The target is a probable inosine/xanthosine triphosphatase from the Parcubacteria group.

Target sequence: MNVAVASKNPVKIEAVRKAFAAVWESGVEVVSCSVDATKDQPFDDETPIGAKHRAFEALKASGADLGVGLEGGIDARPEGYFVTGWCAIADTAGKITYGRSFGVPIPAYVVDRMKKEGKELGDIVDELLDKKNTKQAEGFFGFATKNMVTREKGYIDMVVAALAPRVFPEFYKE

Starting minibinder sequence: MPEGITWEENYERMLRADYEYLAEKAERRAERAERGLGEATMEEEVDSYRRVMREHGAVISEENIYRFFRDLFQ

Structure prediction before any mutation:
């Protein structure tokens, strides 16, 4: 089974490899590809739609059996704002399965500033903390949790979650 | 896939439909906010998504649609 991940990021590639190895002990080969991102800071349903597009772009670019897309974004909920991650897994039959990470709260004033200044979460966090290279929403997981939840762990969890309907198809049918 | 369309062709249709759906949703949210209404129901969003997919000739199963929206509305 060949699996393509829509990223050249080594952390994402290794997380996909580990998640698939945890589910299928052998016979899985993971390849990577570059995919154009058209939304820099997804909110709400933009996030899983972006993950889906990345998954299908990976299939298109590679000819693999499965395409995997990972996308971070912000959920606006009644309880506040949360940064979360989505995984989409697509196949050539057009089936799509999703997995979602846990959400990490972010302050409303940070989101307000992102919108007012037209900047991504990582940009605002870097400015507030006088740091560099926290540009991706997924990178916030490690920062906000003092690295108790790493980027890799968050990616593994969402990929494993997206695999569940493919491991137990009889349970997940409507 | 249905006869006469590849999954790649269907993906391109779905891509365009997704962008139109997101644009329409943003407009509906703004209109509901002006009227003091709450957020749309899952069924309302499913209906809108299905319509936009059909308008673009994108083939998507009911299973895939509900799987997507069920996770969003938890």
């Amino acid at each position: 089974m060949n699996v393509a991940v829509a990223s050249k990021n080594p952390v994402k590639i290794e997380a996909v490899r580990k998640a698939f190895a945890a589910v299928w002990e052998s016979g899985v080969e993971v390849v990577s590809c570059s995919v154009d991102a058209t939304k820099d800071q997804p909110f709400d349903d933009e996030t899983p739609i972006g993950a889906k597009h990345r998954a299908f772009e990976a299939l298109k670019a590679s000819g693999a059996d499965l395409g995997v897309g990972l996308e971070g974004g912000i959920d606006a909920r009644p309880e506040g704002y949360f940064v979360t991650g989505w995984c989409a897994i697509a196949d050539t039959a057009g089936k799509i399965t999703y997995g979602r990470s846990f959400g990490v709260p972010i302050p409303a004033y940070v989101v307000d500033r992102m919108k007012k200044e037209g900047k991504e979460l990582g940009d605002i966090v870097d400015e507030l903390l006088d740091k560099k290279n926290t540009k991706q929403a997924e990178g916030f997981f490690g920062f906000a949790t003092k690295n108790m939840v790493t980027r890799e762990k968050g990616y593994i969890d969402m990929v494993v979650a997206a695999l569940a309907p493919r491991v137990f198809p009889e349970f997940y049918k409507e | 896939m249905p006869e006469g369309i590849t999954w790649e062709e269907n993906y391109e249709r779905m891509l365009r439909a997704d962008y139109e759906y997101l644009a329409e949703k943003a407009e509906r949210r703004a209109e509901r906010a002006e009227r003091g209404l709450g957020e749309a129901t899952m069924e309302e969003e499913v209906d809108s998504y299905r319509r936009v997919m059909r308008e673009h000739g994108a083939v998507i199963s009911e299973e895939n649609i509900y799987r997507f929206f069920r996770d969003l509305f938890q």

All structures and binding outcomes here are computed, not measured.

The first variant is L22N, in helix 1 of the binder, where Leu22 rests against the target's Glu46 and Ile49. Predicted binding after L22N is much weaker than for the starting design. No reliable bound structure emerges, so there are no new contacts to inspect. Asparagine is close to leucine in size but polar, and it is probably a poor cover for the hydrocarbon side chain of Ile49.

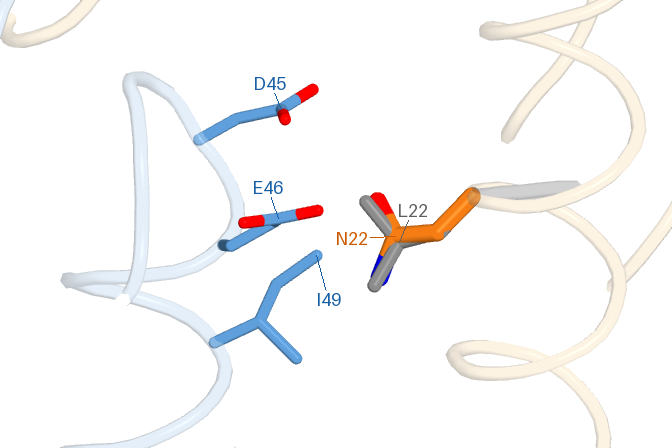
L22N overlaid on the earlier design's pose, with the old side chain gray, the new one orange, and target Asp45, Glu46 and Ile49 blue. Here and below, any dashes link polar atoms that lie close in one sampled model; the text goes by what most predictions agree on, which may be fewer bonds.

F68Y adds a hydroxyl to binder Phe68, in helix 3, which sits on the target's Pro48, Ile49 and Tyr98. This edit is expected to lower affinity for the target. The variant's placement is uncertain, but a likely problem is that the hydroxyl needs both room and a hydrogen-bond partner on a largely nonpolar patch.

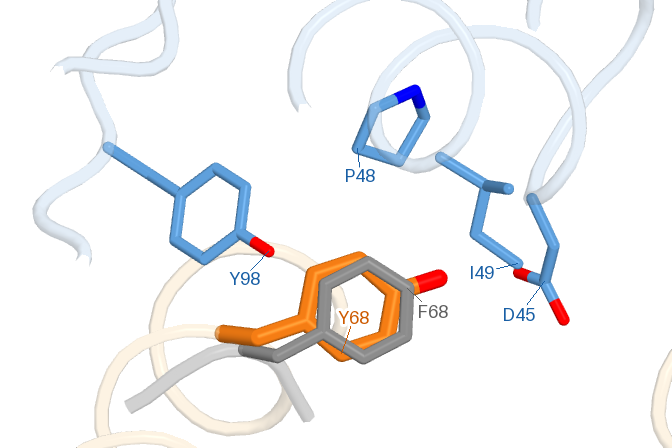
F68Y beside target Asp45, Pro48, Ile49 and Tyr98.

K25Y replaces binder Lys25, in helix 1, which lies against target Asp45 and forms a salt bridge with it. The predicted consequence is greatly weakened binding. The complex cannot be modelled with confidence. Tyrosine has no positive charge to offer the aspartate, which may account for the loss.

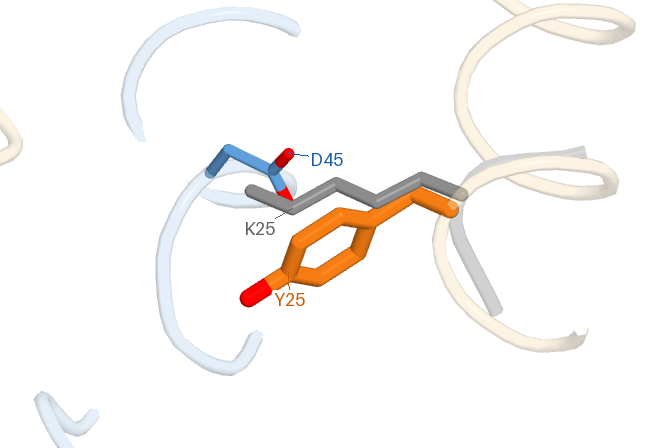
K25Y with target Asp45.

Q74Y changes the binder's C-terminal residue, a loop glutamine that only grazes target Arg77. The variant and the starting design are predicted to bind about equally. Tyr74 makes no lasting contact with the target, so the ring seems to add nothing, and Gln74 stays.

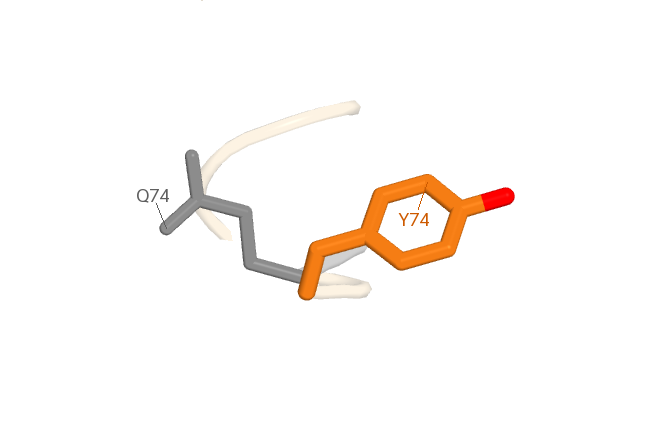
Q74Y, with no target residue near enough to draw.

D18R reverses a charge in helix 1. Binder Asp18 touches the target's Ile49 and His53, hydrogen bonds to that histidine and forms a salt bridge with target Lys52. Computed binding after D18R is far weaker, with no dependable pose. Presumably a long, positive side chain next to Lys52 turns attraction into repulsion and crowds the site as well.

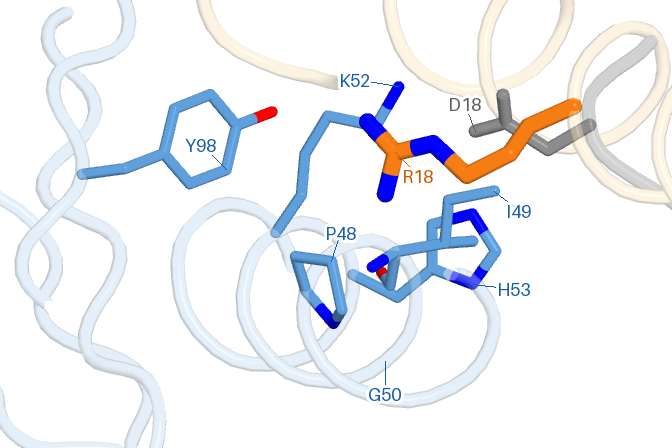
D18R overlaid on the earlier pose, near target residues including Ile49, Lys52 and His53.

D18T puts a small, neutral residue in place of the same aspartate, facing target Lys52 and His53. It is expected to lower affinity sharply, and again the binding geometry is unresolved. Repulsion cannot explain this result, so losing the aspartate's own interactions looks like the common cause. Threonine's branched side chain is also not ideal in a helix.

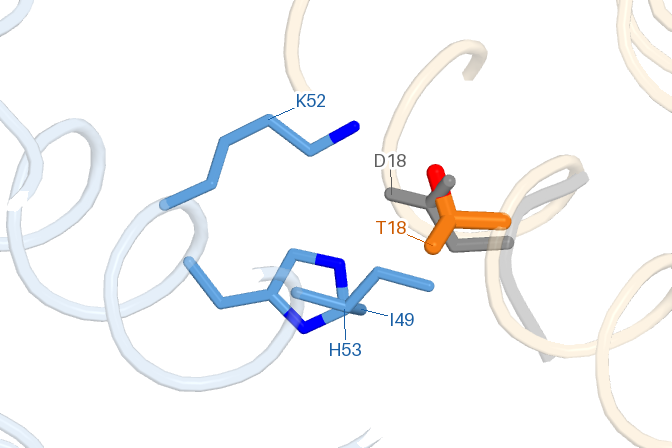
D18T overlaid on the earlier pose, with target Ile49, Lys52 and His53.

F68M swaps the binder's ring on target Pro48, Ile49 and Tyr98 for methionine. The predicted consequence is greatly strengthened binding. Met68 touches the same residues, and elsewhere binder Glu12 is no longer close to the like-charged target Glu57. Taken with F68Y, this suggests that a flexible nonpolar chain fits the patch better than a rigid aromatic ring. The F68M variant becomes the best design so far.

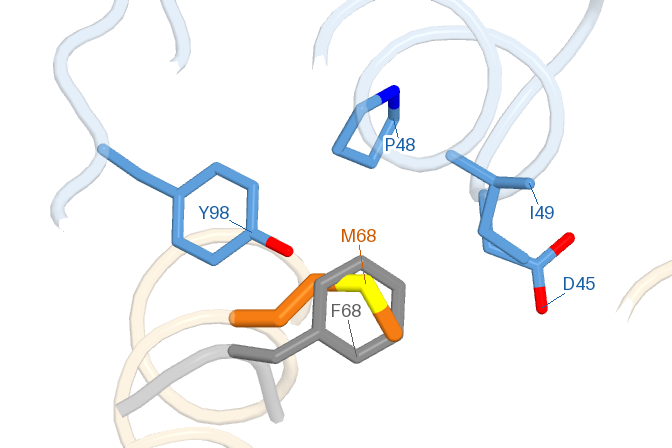
F68M among target Asp45, Pro48, Ile49 and Tyr98.

On that background, L15K changes binder Leu15, a helix 1 residue that leans on target His53. This variant is predicted to bind tighter than the best design so far. Lys15 keeps the histidine contact and adds a salt bridge to target Glu57, while binder Met14 gains contact with target Lys52. These gains apparently outweigh the like charges now close together: binder Lys15 with target Lys60, and binder Glu12 once more with Glu57. L15K is carried forward with F68M.

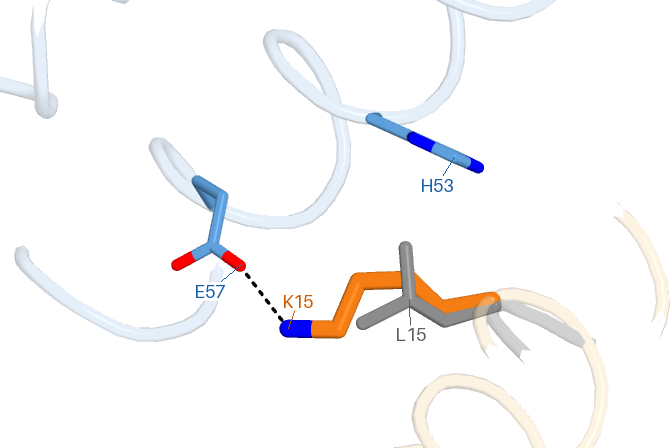
L15K with target His53 and Glu57.

L72S shortens binder Leu72, in helix 3, which at this stage contacts the target's Asp44, Asp45 and Trp86. Modelled binding after L72S is weaker. Ser72 only brushes the aspartates and misses Trp86. Farther off, binder Lys15 leaves target His53, and binder Asn64 loses its hydrogen bonds to the backbone of target Gly94 and Ile96. The leucine's nonpolar bulk probably helps seat the helix.

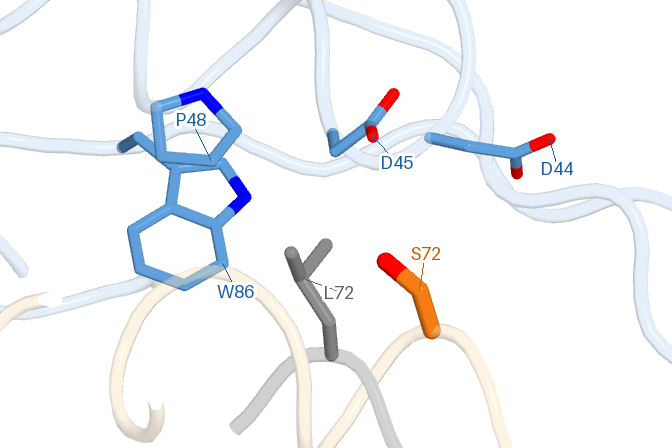
L72S with target Asp44, Asp45, Pro48 and Trp86.

M53W enlarges binder Met53, in helix 2, which has only a glancing contact with target Lys52. The edit is expected to reduce affinity. Trp53 engages that lysine no better. Binder Arg67 gains a salt bridge to target Glu174 and binder Glu12 is clear of target Glu57, but binder Lys15 loses target His53 and binder Asn64 loses its bond to target Gly94. The big ring may shift the binder without adding useful contact of its own.

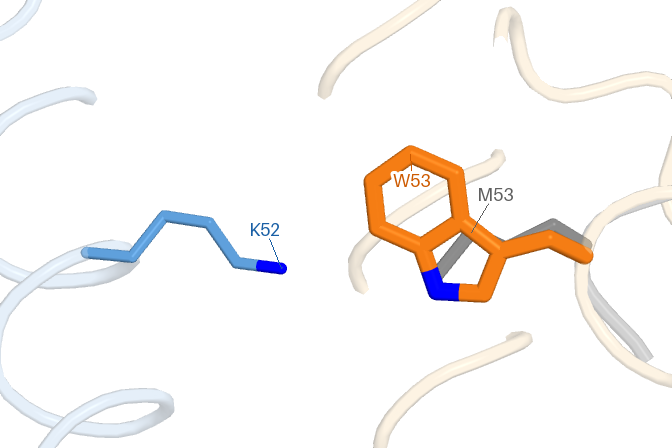
M53W beside target Lys52.

L72K puts a positive charge where binder Leu72 meets target Asp44, Asp45 and Trp86. The computed consequence is severely weakened binding. Lys72 does form a salt bridge with Asp45, but it gives up Asp44 and Trp86. Both edits at this position lose the tryptophan, suggesting that hydrophobic contact there is worth more than a new ion pair.

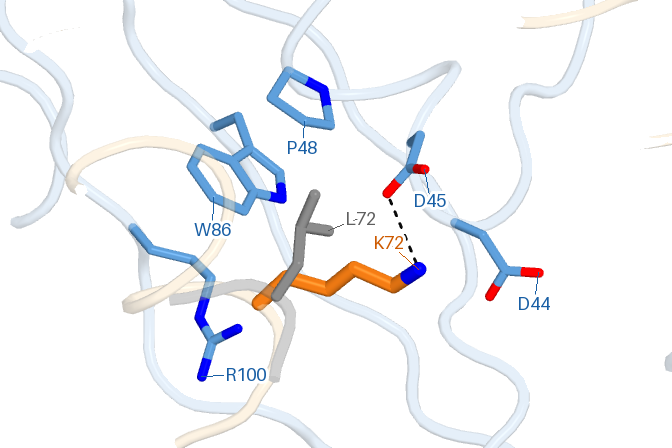
L72K with target Asp44, Asp45, Pro48, Trp86 and Arg100.

R67T is also in helix 3. Binder Arg67 lies along target Thr97 and Tyr98, hydrogen bonds to the backbone of target Ile96, and sits near the positive target Lys95. The variant is predicted to bind about as well as the best design so far. Thr67 just skims Ile96 and Tyr98, so perhaps relief from charge repulsion offsets the lost contacts. Arg67 is retained.

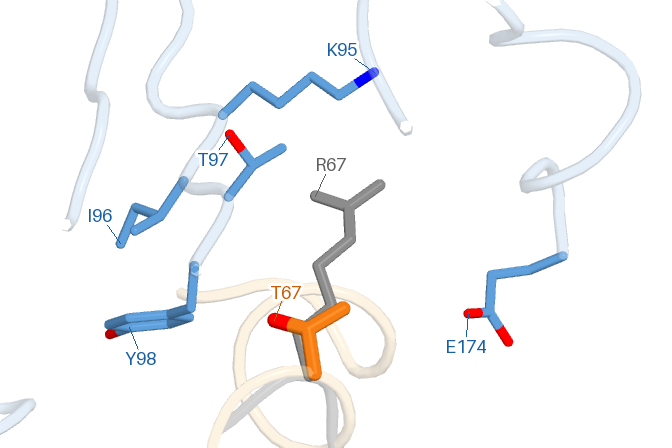
R67T with target Lys95, Ile96, Thr97, Tyr98 and Glu174.

Y11F removes the hydroxyl from binder Tyr11 in helix 1. The tyrosine nestles against target His53, Phe56 and Glu57, with hydrogen bonds to Glu57 and the His53 backbone. Predicted binding after Y11F is about the same. Phe11 loses those bonds but keeps the ring contacts. The bonds may bring little net gain, as is common when water can satisfy the same groups. The edit is not kept.

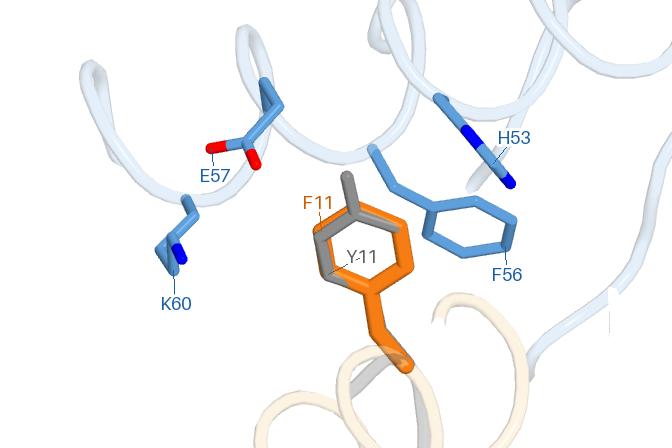
Y11F with target His53, Phe56, Glu57 and Lys60.

D18K substitutes lysine for binder Asp18, the partner of target Lys52 and His53. It is expected to lower affinity substantially, and no trustworthy complex results. With arginine, threonine and lysine all faring badly, the simplest reading is that this spot needs the aspartate's negative charge and hydrogen bonding.

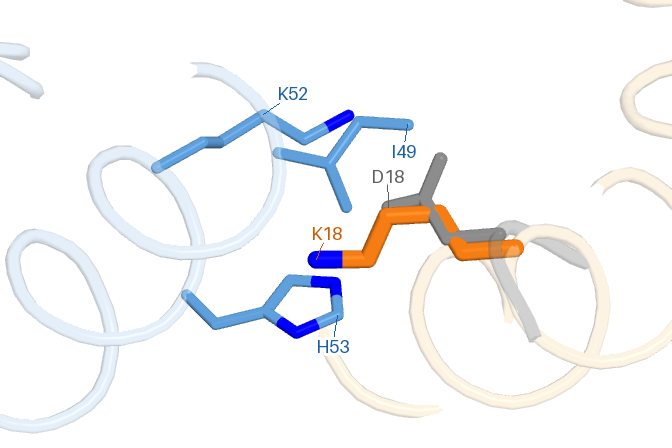
D18K overlaid on the earlier pose, with target Ile49, Lys52 and His53.

D71L changes binder Asp71, in helix 3, which touches target Trp86 and hydrogen bonds through its own backbone to target Arg100. The predicted consequence is strengthened binding. Leu71 keeps both interactions and also reaches target Tyr98. A leucine probably suits these aromatic neighbours better than a carboxylate, which is costly to strip of water. D71L joins F68M and L15K in the best design so far.

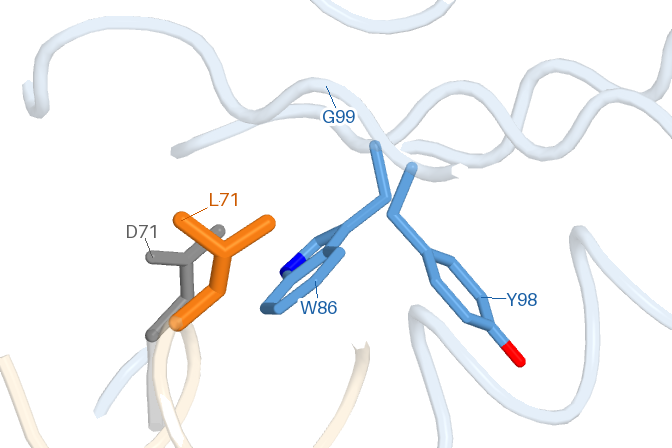
D71L with target Trp86, Tyr98 and Gly99.

L71R then replaces that leucine, which lies on target Trp86 and Tyr98. The variant is predicted to bind more weakly than the best design so far. Arg71 keeps both aromatic contacts and the bond to target Arg100, and even adds a hydrogen bond to the Tyr98 backbone, so the contacts alone do not explain the drop. Leucine outranks both aspartate and arginine here, so partly burying either charge may be the cost.

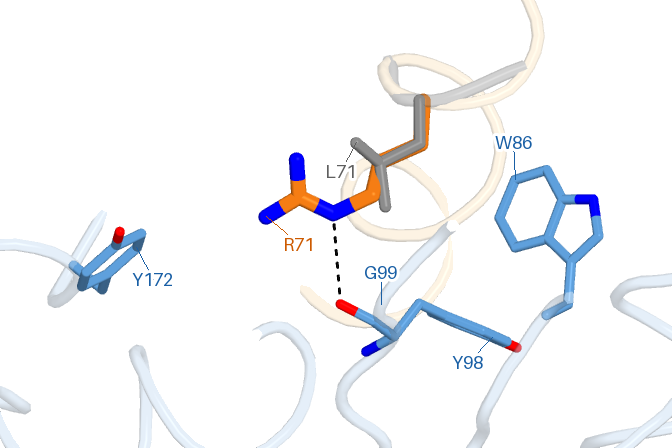
L71R with target Trp86, Tyr98, Gly99 and Tyr172.

L22N comes up again, now on a background where binder Leu22 touches target Asp45 as well as Glu46 and Ile49. Modelled binding after the edit is far weaker, with no well-defined pose. The gains elsewhere evidently do not make up for losing this nonpolar contact.

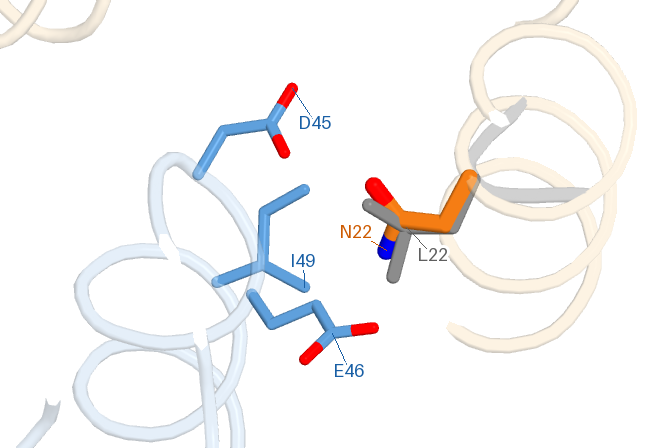
L22N overlaid on the earlier pose, with target Asp45, Glu46 and Ile49.

K25T puts a short, neutral side chain where binder Lys25 pairs with target Asp45. The edit is expected to lower affinity greatly, and the binder cannot be placed reliably. Bulky tyrosine and small threonine both give large losses, which points to the missing salt bridge more than to size.

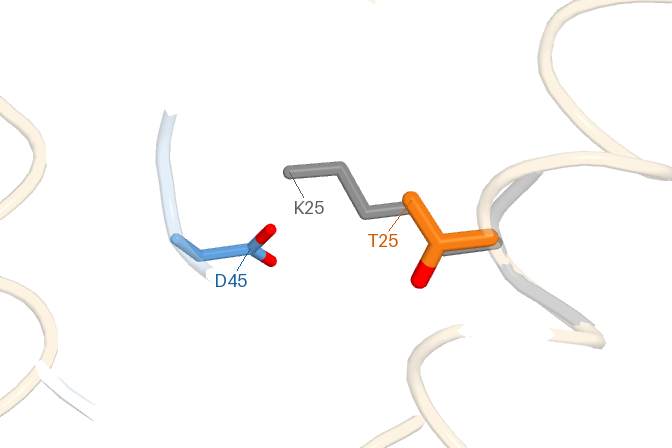
K25T overlaid on the earlier pose, with target Asp45.

The best design overall carries L15K, F68M and D71L. It is predicted to bind far better than the starting design, and its interface is modelled with confidence.

Final sequence: MPEGITWEENYERMKRADYEYLAEKAERRAERAERGLGEATMEEEVDSYRRVMREHGAVISEENIYRMFRLLFQ

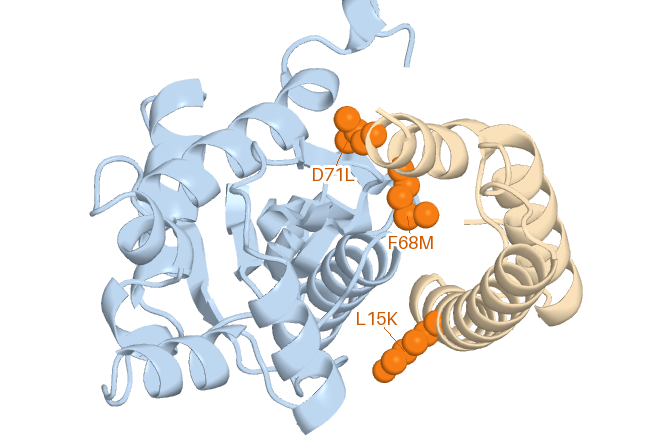
The whole final complex, with the target pale blue, the binder pale orange, and the L15K, F68M and D71L side chains as orange spheres.

For this target, the predictions favor a binder that combines matched charges along helix 1 with nonpolar side chains along helix 3. On helix 1, that means Asp18 facing target Lys52 and His53, Lys25 facing target Asp45, and Leu22 between them covering target Ile49. Every replacement tried at those positions brings a large predicted loss. A lysine at binder position 15, within reach of target Glu57, is a further help.

On helix 3, they favor a flexible Met68 on target Pro48, Ile49 and Tyr98, and leucines at binder positions 71 and 72 against target Trp86. They argue against phenylalanine or tyrosine at 68, a charge at 71, serine or lysine at 72, and tryptophan at position 53 in helix 2. Binder positions 11, 67 and 74 look more forgiving, though each has seen only one substitution. Near target Trp86 in particular, the predictions disfavor trading a nonpolar side chain for an extra salt bridge or hydrogen bond.